A Minibinder Against an SRPBCC Family Protein

A loop phenylalanine, lying close to a tryptophan, was the landmark of the site studied on this Bacteroidota SRPBCC family protein. The binder, 76 residues long, approached it with an N-terminal loop and two helices.

Target sequence: MNHAVIHITWIMLILAGCEHPSADQKKITTGTMTYPVKNISVSINRPADEVYQFASRAENFPKWVAFVRSISKQGDLWIGKTDQGDIQIKWPAPNAFGILDHEVTLANGQTVNNPMRVIANNKGCEFVFTLFWMPGRTQAEFEEDAKLVAADLQTLKETMERSE

Starting binder: MFQAEYSVDPLKRRAQFRKHMKRSLGIPTDTPEGREEFKMDAGRVLRIIRALGDEELYEEFKRLVEKRLEEIRRKQ

A model of the two together, with the target as the first chain:
């Protein structure tokens, strides 16, 4: 728990340089109902139910999600250890739809909704993550977030496609 | 998945990468659990460095990781 305090200082320095949004950002926020988005996906040459079973086990997160160094269950929540402090993950109930939408509460108390799912495609599947461009992020930061998501999905694909 | 982990400023980001590289190389490898932790952490850091496009640092860290893995194999 004490490690969360360290992350706030680092984040505040970055945000302070960007705390004065332009008039264009005000117009965008006022005039739209949606944030910009990237739907990021990979095709996996394994059955959808197999990929779902692996990815739906939160214990497997550190095997493919680079941000999460380790994970453990605490009551009804999962606690992930990251370089930016502990996060809480509210994981979805098992389901027949391949849905892995989950909610992350960061060390600073902010909550992020991560739509994620497995979609059957012939004998394989598509694994999809929806990344929203949240207020306060520069375009460069959003593009780098997208690169990190794509790298994680590629790691999942490689993990599932190994002959073991 | 998590936002804002690394600075977009190349110099600050390299310092963050080097901090994580040092942590990785400092993981004790006297036990099978420590060796696995090292491999997992090093692999994670390598993937992030490459995804964010620092090929020079990626190759530097990759060489250090490979050297450490060879040392581990020699001791077994």
């Amino acid at each position: 728990m004490n490690h969360a305090v360290i992350h706030i200082t680092w984040i505040m320095l970055i945000l302070a340089g960007c705390e004065h949004p332009s008039a264009d950002q005000k117009k965008i926020t006022t005039g739209t109902m949606t944030y910009p988005v990237k739907n990021i996906s990979v095709s996996i040459n394994r059955p959808a139910d197999e990929v779902y079973q692996f990815a739906s086990r939160a214990e497997n997160f550190p095997k493919w999600v680079a941000f999460v160094r380790s994970i453990s269950k605490q009551g009804d929540l999962w606690i992930g250890k990251t370089d930016q402090g502990d996060i809480q993950i509210k994981w979805p109930a098992p389901n027949a739809f391949g849905i892995l939408d989950h909610e992350v509460t960061l060390a600073n108390g902010q909550t992020v909704n991560n739509p994620m799912r497995v979609i059957a495609n012939n004998k394989g599947c598509e694994f999809v993550f929806t990344l929203f461009w949240m207020p306060g992020r520069t375009q460069a930061e959003f593009e780098e977030d997208a690169k990190l998501v794509a790298a994680d999905l590629q790691t999942l694909k490689e993990t599932m496609e190994r002959s073991e | 998945m998590f936002q804002a982990e690394y600075s977009v400023d190349p110099l600050k980001r390299r310092a963050q990468f080097r901090k994580h590289m040092k942590r990785s190389l400092g993981i004790p490898t006297d036990t099978p659990e420590g060796r696995e932790e090292f491999k997992m952490d090093a692999g994670r850091v390598l993937r992030i460095i490459r995804a964010l496009g620092d090929e020079e640092l990626y190759e530097e860290f990759k060489r250090l990781v490979e050297k450490r893995l060879e040392e581990i194999r020699r001791k077994q």

Every structure and binding effect described here was predicted by computation, and none was measured. Each candidate carried substitutions in the binder and was compared with the baseline, the best design up to that point.

1. Q3G removed a loop side chain that only grazed target R137 and D145. Computed binding was essentially unchanged, and the baseline stood. Glycine remained just as marginally in touch with both, suggesting that the glutamine contributed little in this pose.

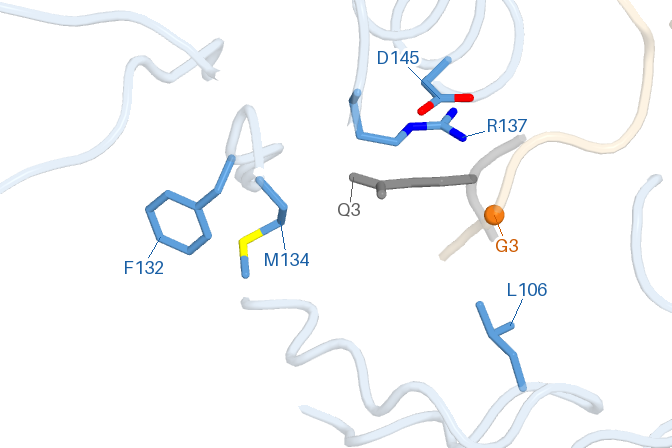
Q3G near target R137 and D145, with the old side chain gray, the new one orange and target residues blue. In every panel, a dashed line is a polar contact in that particular model; the text follows the consensus of the predictions, so the two can differ.

2. R13Q replaced an arginine in the first helix that formed a salt bridge with target E144. The modelled interface improved, and this candidate became the baseline. The pose shifted, and glutamine hydrogen-bonded to the same glutamate. A shorter, neutral partner may have let the binder settle more comfortably.

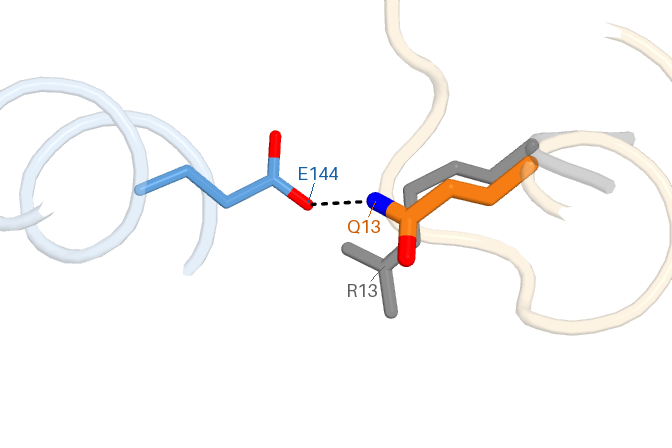
R13Q beside target E144.

3. R23K and L52F were introduced together. R23, in the first helix, formed a salt bridge with target D83 near the like-charged R69, while L52, in the second, packed against target E144 and L148. The pair was predicted to weaken binding greatly and was discarded. In a shifted pose, lysine lost the bridge but remained near R69, and phenylalanine kept the leucine's partners. Uncompensated repulsion or added bulk could have been responsible.

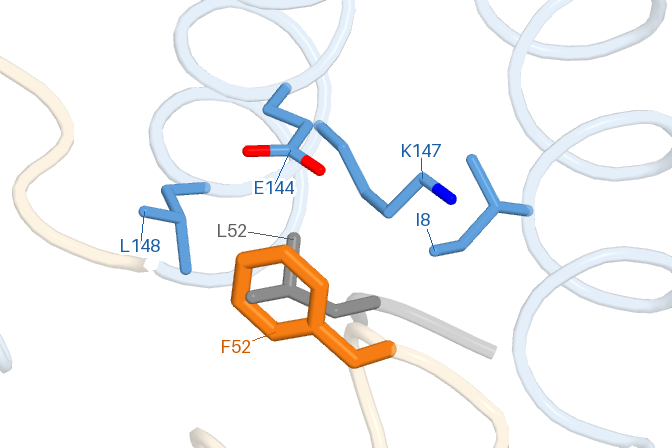
L52F with target E144, K147 and L148.

4. R47L altered a second-helix arginine that hydrogen-bonded to target T155 and packed against it. Computed binding went down, so arginine stayed. The binder moved, and leucine lay against target A151 instead. Hydrophobic contact apparently could not replace the arginine's long polar reach.

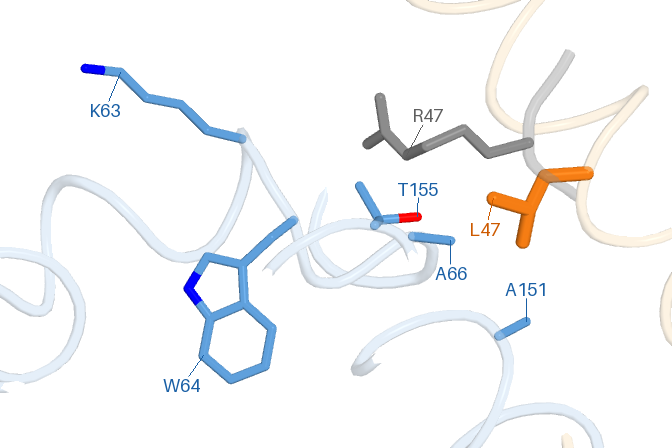
R47L near target A151 and T155.

5. R44Y was combined with R47L, again removing the link to target T155. R44, also in the second helix, hydrogen-bonded to the backbone of target A66, packed on A66 and R69, and formed a salt bridge with D83. The modelled interface deteriorated severely, and the baseline was kept. No reliable pose emerged, perhaps because both polar anchors were gone.

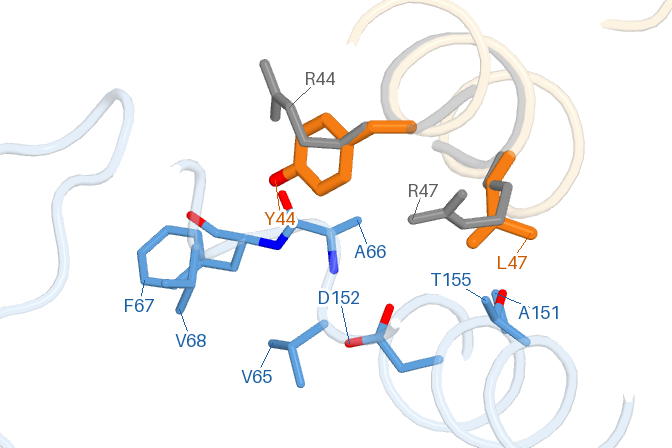
R44Y and R47L laid onto the earlier pose, near target A66 and T155.

6. R44N changed only the arginine that linked target A66, R69 and D83. This candidate was predicted to bind worse and was dropped. In the altered pose, asparagine preserved the backbone hydrogen bond and packing at A66 but lost R69 and D83. Arginine's length and charge therefore seemed to matter.

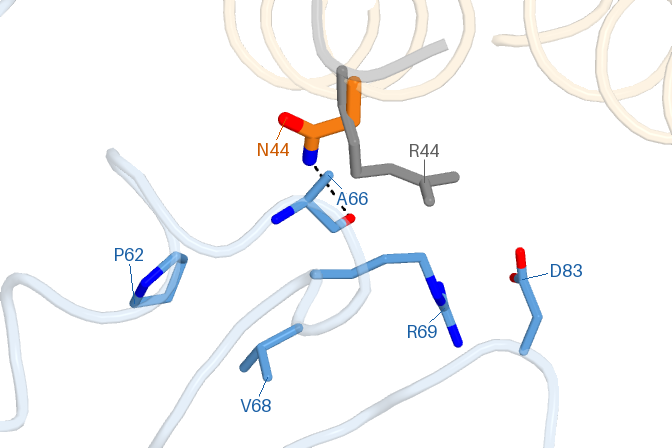
R44N among target A66, R69 and D83.

7. F2M and E5S both fell in the loop. F2 rested on target F67, the landmark phenylalanine, and E5 packed against target Q84 and the like-charged D83. The pair was predicted to be tolerated, leaving the baseline in place. After a shift in pose, methionine met target F61, F67, I87 and V104, while serine retained Q84. The wider hydrophobic contact brought no evident net gain.

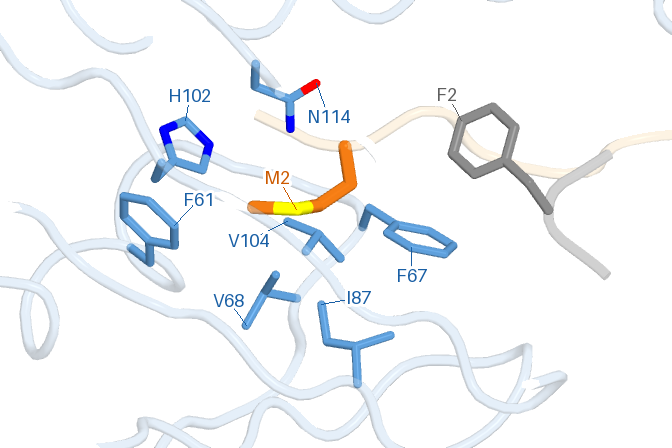
F2M near target F61, F67, I87 and V104, with the old binder laid onto the new pose.

8. F2Y and E5D changed the same loop residues, which touched target F67 and target D83 and Q84, respectively. Computed binding held about level, and neither substitution was retained. Tyrosine lay against target F129, D145, L148, V149 and D152, hydrogen-bonding to the last, while aspartate packed on Q84. Binder A4 now touched F67, suggesting that the loop had several comparable arrangements.

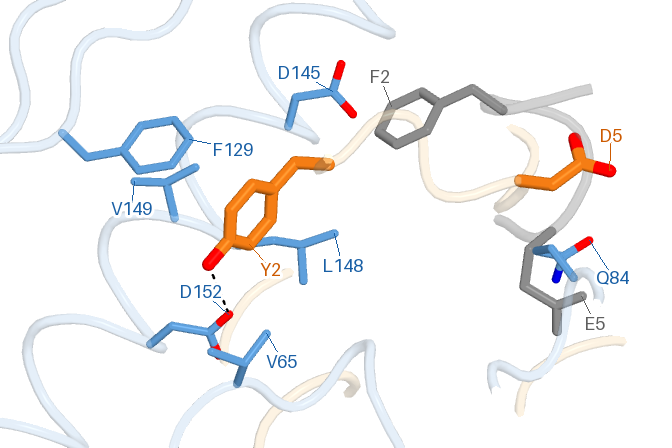
F2Y and E5D near target Q84, F129 and D152, with the old binder laid onto the new pose.

9. E5K reversed the charge of the loop residue beside target D83 and Q84. It was predicted to strengthen binding and entered the baseline. The pose shifted, with K5 making a backbone hydrogen bond to Q84, although it lay near the target's positive R137. Binder M1 gained packing on target W64 and F129 and a backbone hydrogen bond to H102. Because the serine and aspartate candidates had also escaped D83 without net benefit, the reseated loop seemed a likelier explanation than relief of repulsion alone.

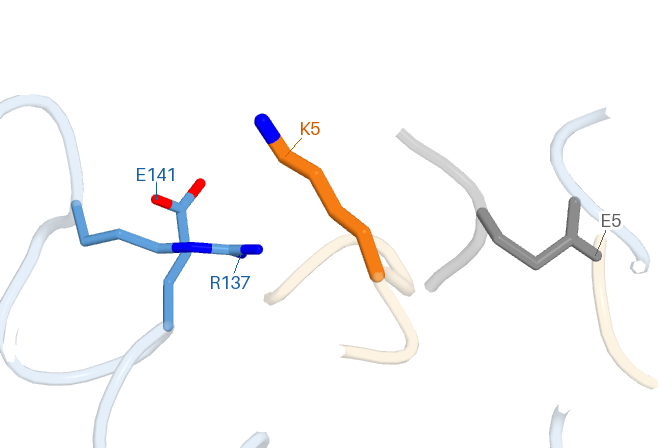
E5K near target R137 and E141, with the old binder laid onto the new pose.

10. Q16N shortened a first-helix residue that brushed target Q84. The modelled interface deteriorated, and glutamine was kept. Asparagine had no persistent target contact. Binder M1 lost its contacts with target H102 and D152, while binder A4 gained a backbone hydrogen bond to target R137, so the cost may have been indirect.

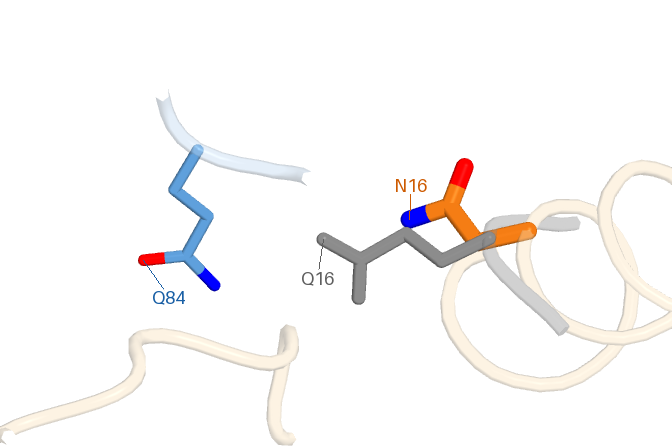
Q16N beside target Q84.

11. H20A and I48L changed one residue in each helix, where H20 packed on target D83 and I48 on target A66. Together they were predicted to be advantageous, and both were carried forward. Alanine scarcely reached D83, leucine still packed on A66, and binder M1 lost target V149 and D152. These contacts did not explain the gain, and neither substitution could be credited alone.

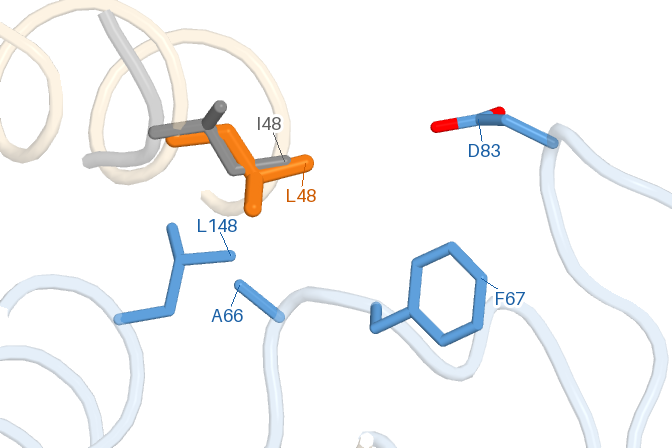
I48L with target A66, F67, D83 and L148.

12. R44Q and R47A replaced the second-helix arginines, one engaging target A66, R69 and D83 and the other target T155. Computed binding fell steeply, and the candidate was discarded. Its pose could not be predicted with confidence, consistent with a need for the arginines' reach and hydrogen bonding.

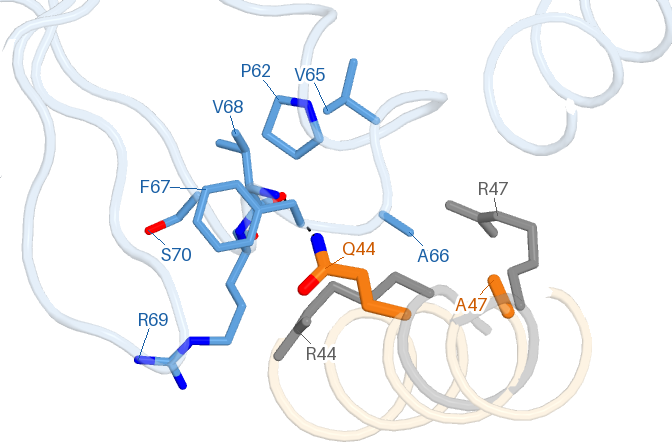
R44Q and R47A, with target A66, F67 and R69.

13. L52K put a charge in place of the second-helix leucine packed against target E144 and L148. It was predicted to be highly damaging, so leucine remained. Lysine formed a salt bridge with E144 and hydrogen-bonded to its backbone, but lost L148, and the contacts of binder M1 and F2 rearranged. The new polar bonds probably could not repay the lost hydrophobic packing.

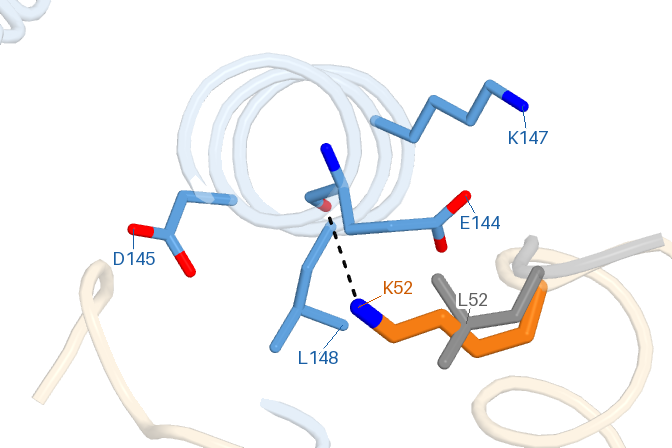
L52K near target E144 and L148.

14. A51Y enlarged a second-helix residue that lightly touched target K147, L148 and A151. This candidate was predicted to bind worse and was set aside. Tyrosine packed on L148 and A151, made a backbone hydrogen bond with K147 and hydrogen-bonded to target T155. Binder R47, however, lost its packing on T155, suggesting that the ring crowded a useful neighbor.

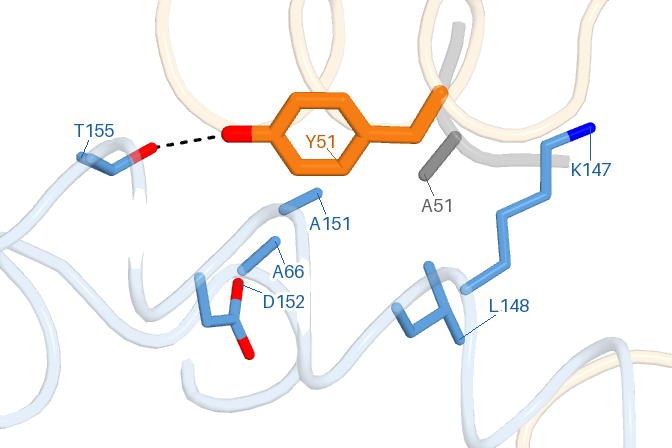
A51Y among target K147, L148, A151 and T155.

15. A4F replaced a loop alanine that packed on target R137 and made a backbone hydrogen bond with D145. Computed binding barely moved, and alanine was retained. In a shifted pose, phenylalanine only skimmed target Q84. Binder F2 picked up R137 and binder M1 lost target W64, V65 and N114, so the loop apparently traded one arrangement for another.

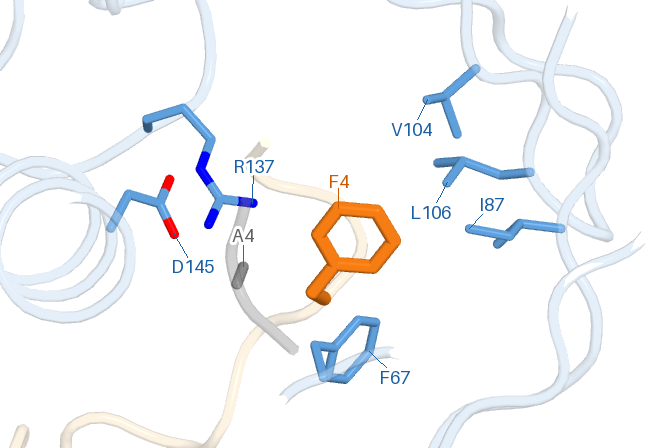
A4F near target F67, R137 and D145, with I87, V104 and L106 also drawn.

16. Y6L removed a loop tyrosine that packed on target F67 and hydrogen-bonded to D83. The substitution was predicted to weaken binding and was not adopted. Leucine made only glancing contact with target Q84, E144 and L148, presumably because it offered neither the aromatic face nor the hydroxyl.

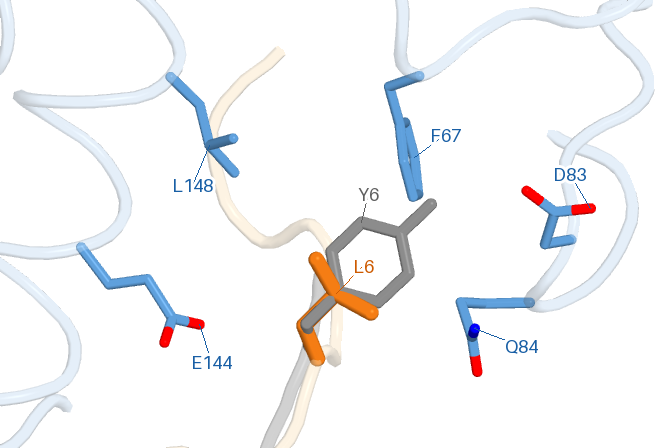
Y6L near target F67, D83 and Q84.

17. M1L changed the N-terminal residue, which packed on target W64, V65, M116 and F129 and made a backbone hydrogen bond with N114. It was predicted to be tolerated but did not displace the baseline. Leucine exchanged M116 for target V149 and D152 and kept the rest, suggesting that either hydrophobic side chain suited this pocket.

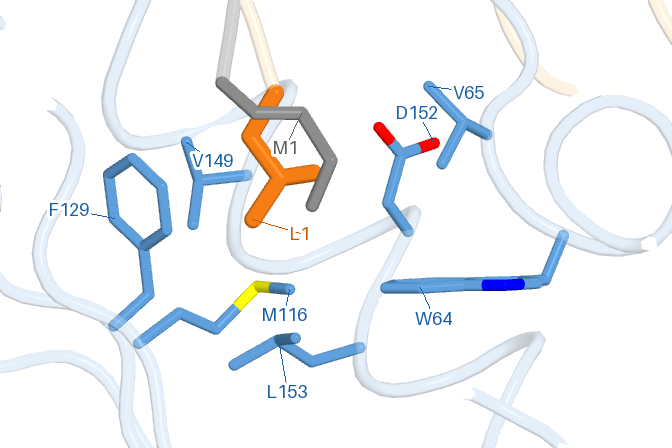
M1L among target W64, V65, M116 and F129.

The best design was candidate 11, carrying E5K, R13Q, H20A and I48L. It was predicted to bind far better than the starting binder, with a confidently modelled interface.

Final binder: MFQAKYSVDPLKQRAQFRKAMKRSLGIPTDTPEGREEFKMDAGRVLRLIRALGDEELYEEFKRLVEKRLEEIRRKQ

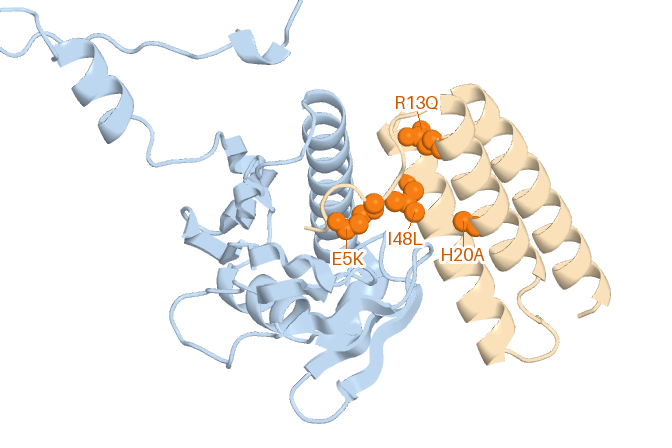
The final complex, with the target pale blue, the binder pale orange and side chains differing from the start as orange spheres.

The predictions favored a binder loop with hydrophobic residues at positions 1 and 2, against target W64, V65 and F129 and target F61, F67, I87 and V104, respectively, though their exact identity was flexible. They preferred tyrosine at position 6, spanning target F67 and D83, lysine over glutamate at 5, and glutamine at 13, facing target E144, and at 16. In the second helix, they favored arginine at 44 for target A66 and D83, arginine at 47 for target T155, and leucine at 52 for target L148. Alanine at 20 and leucine at 48 were supported only as a pair.

The changes to avoid, by these predictions, were replacing either second-helix arginine, placing a bulky ring at 51 or a lysine at 52, and combining R23K with L52F. New contacts were a poor guide to computed binding when they displaced the existing anchors.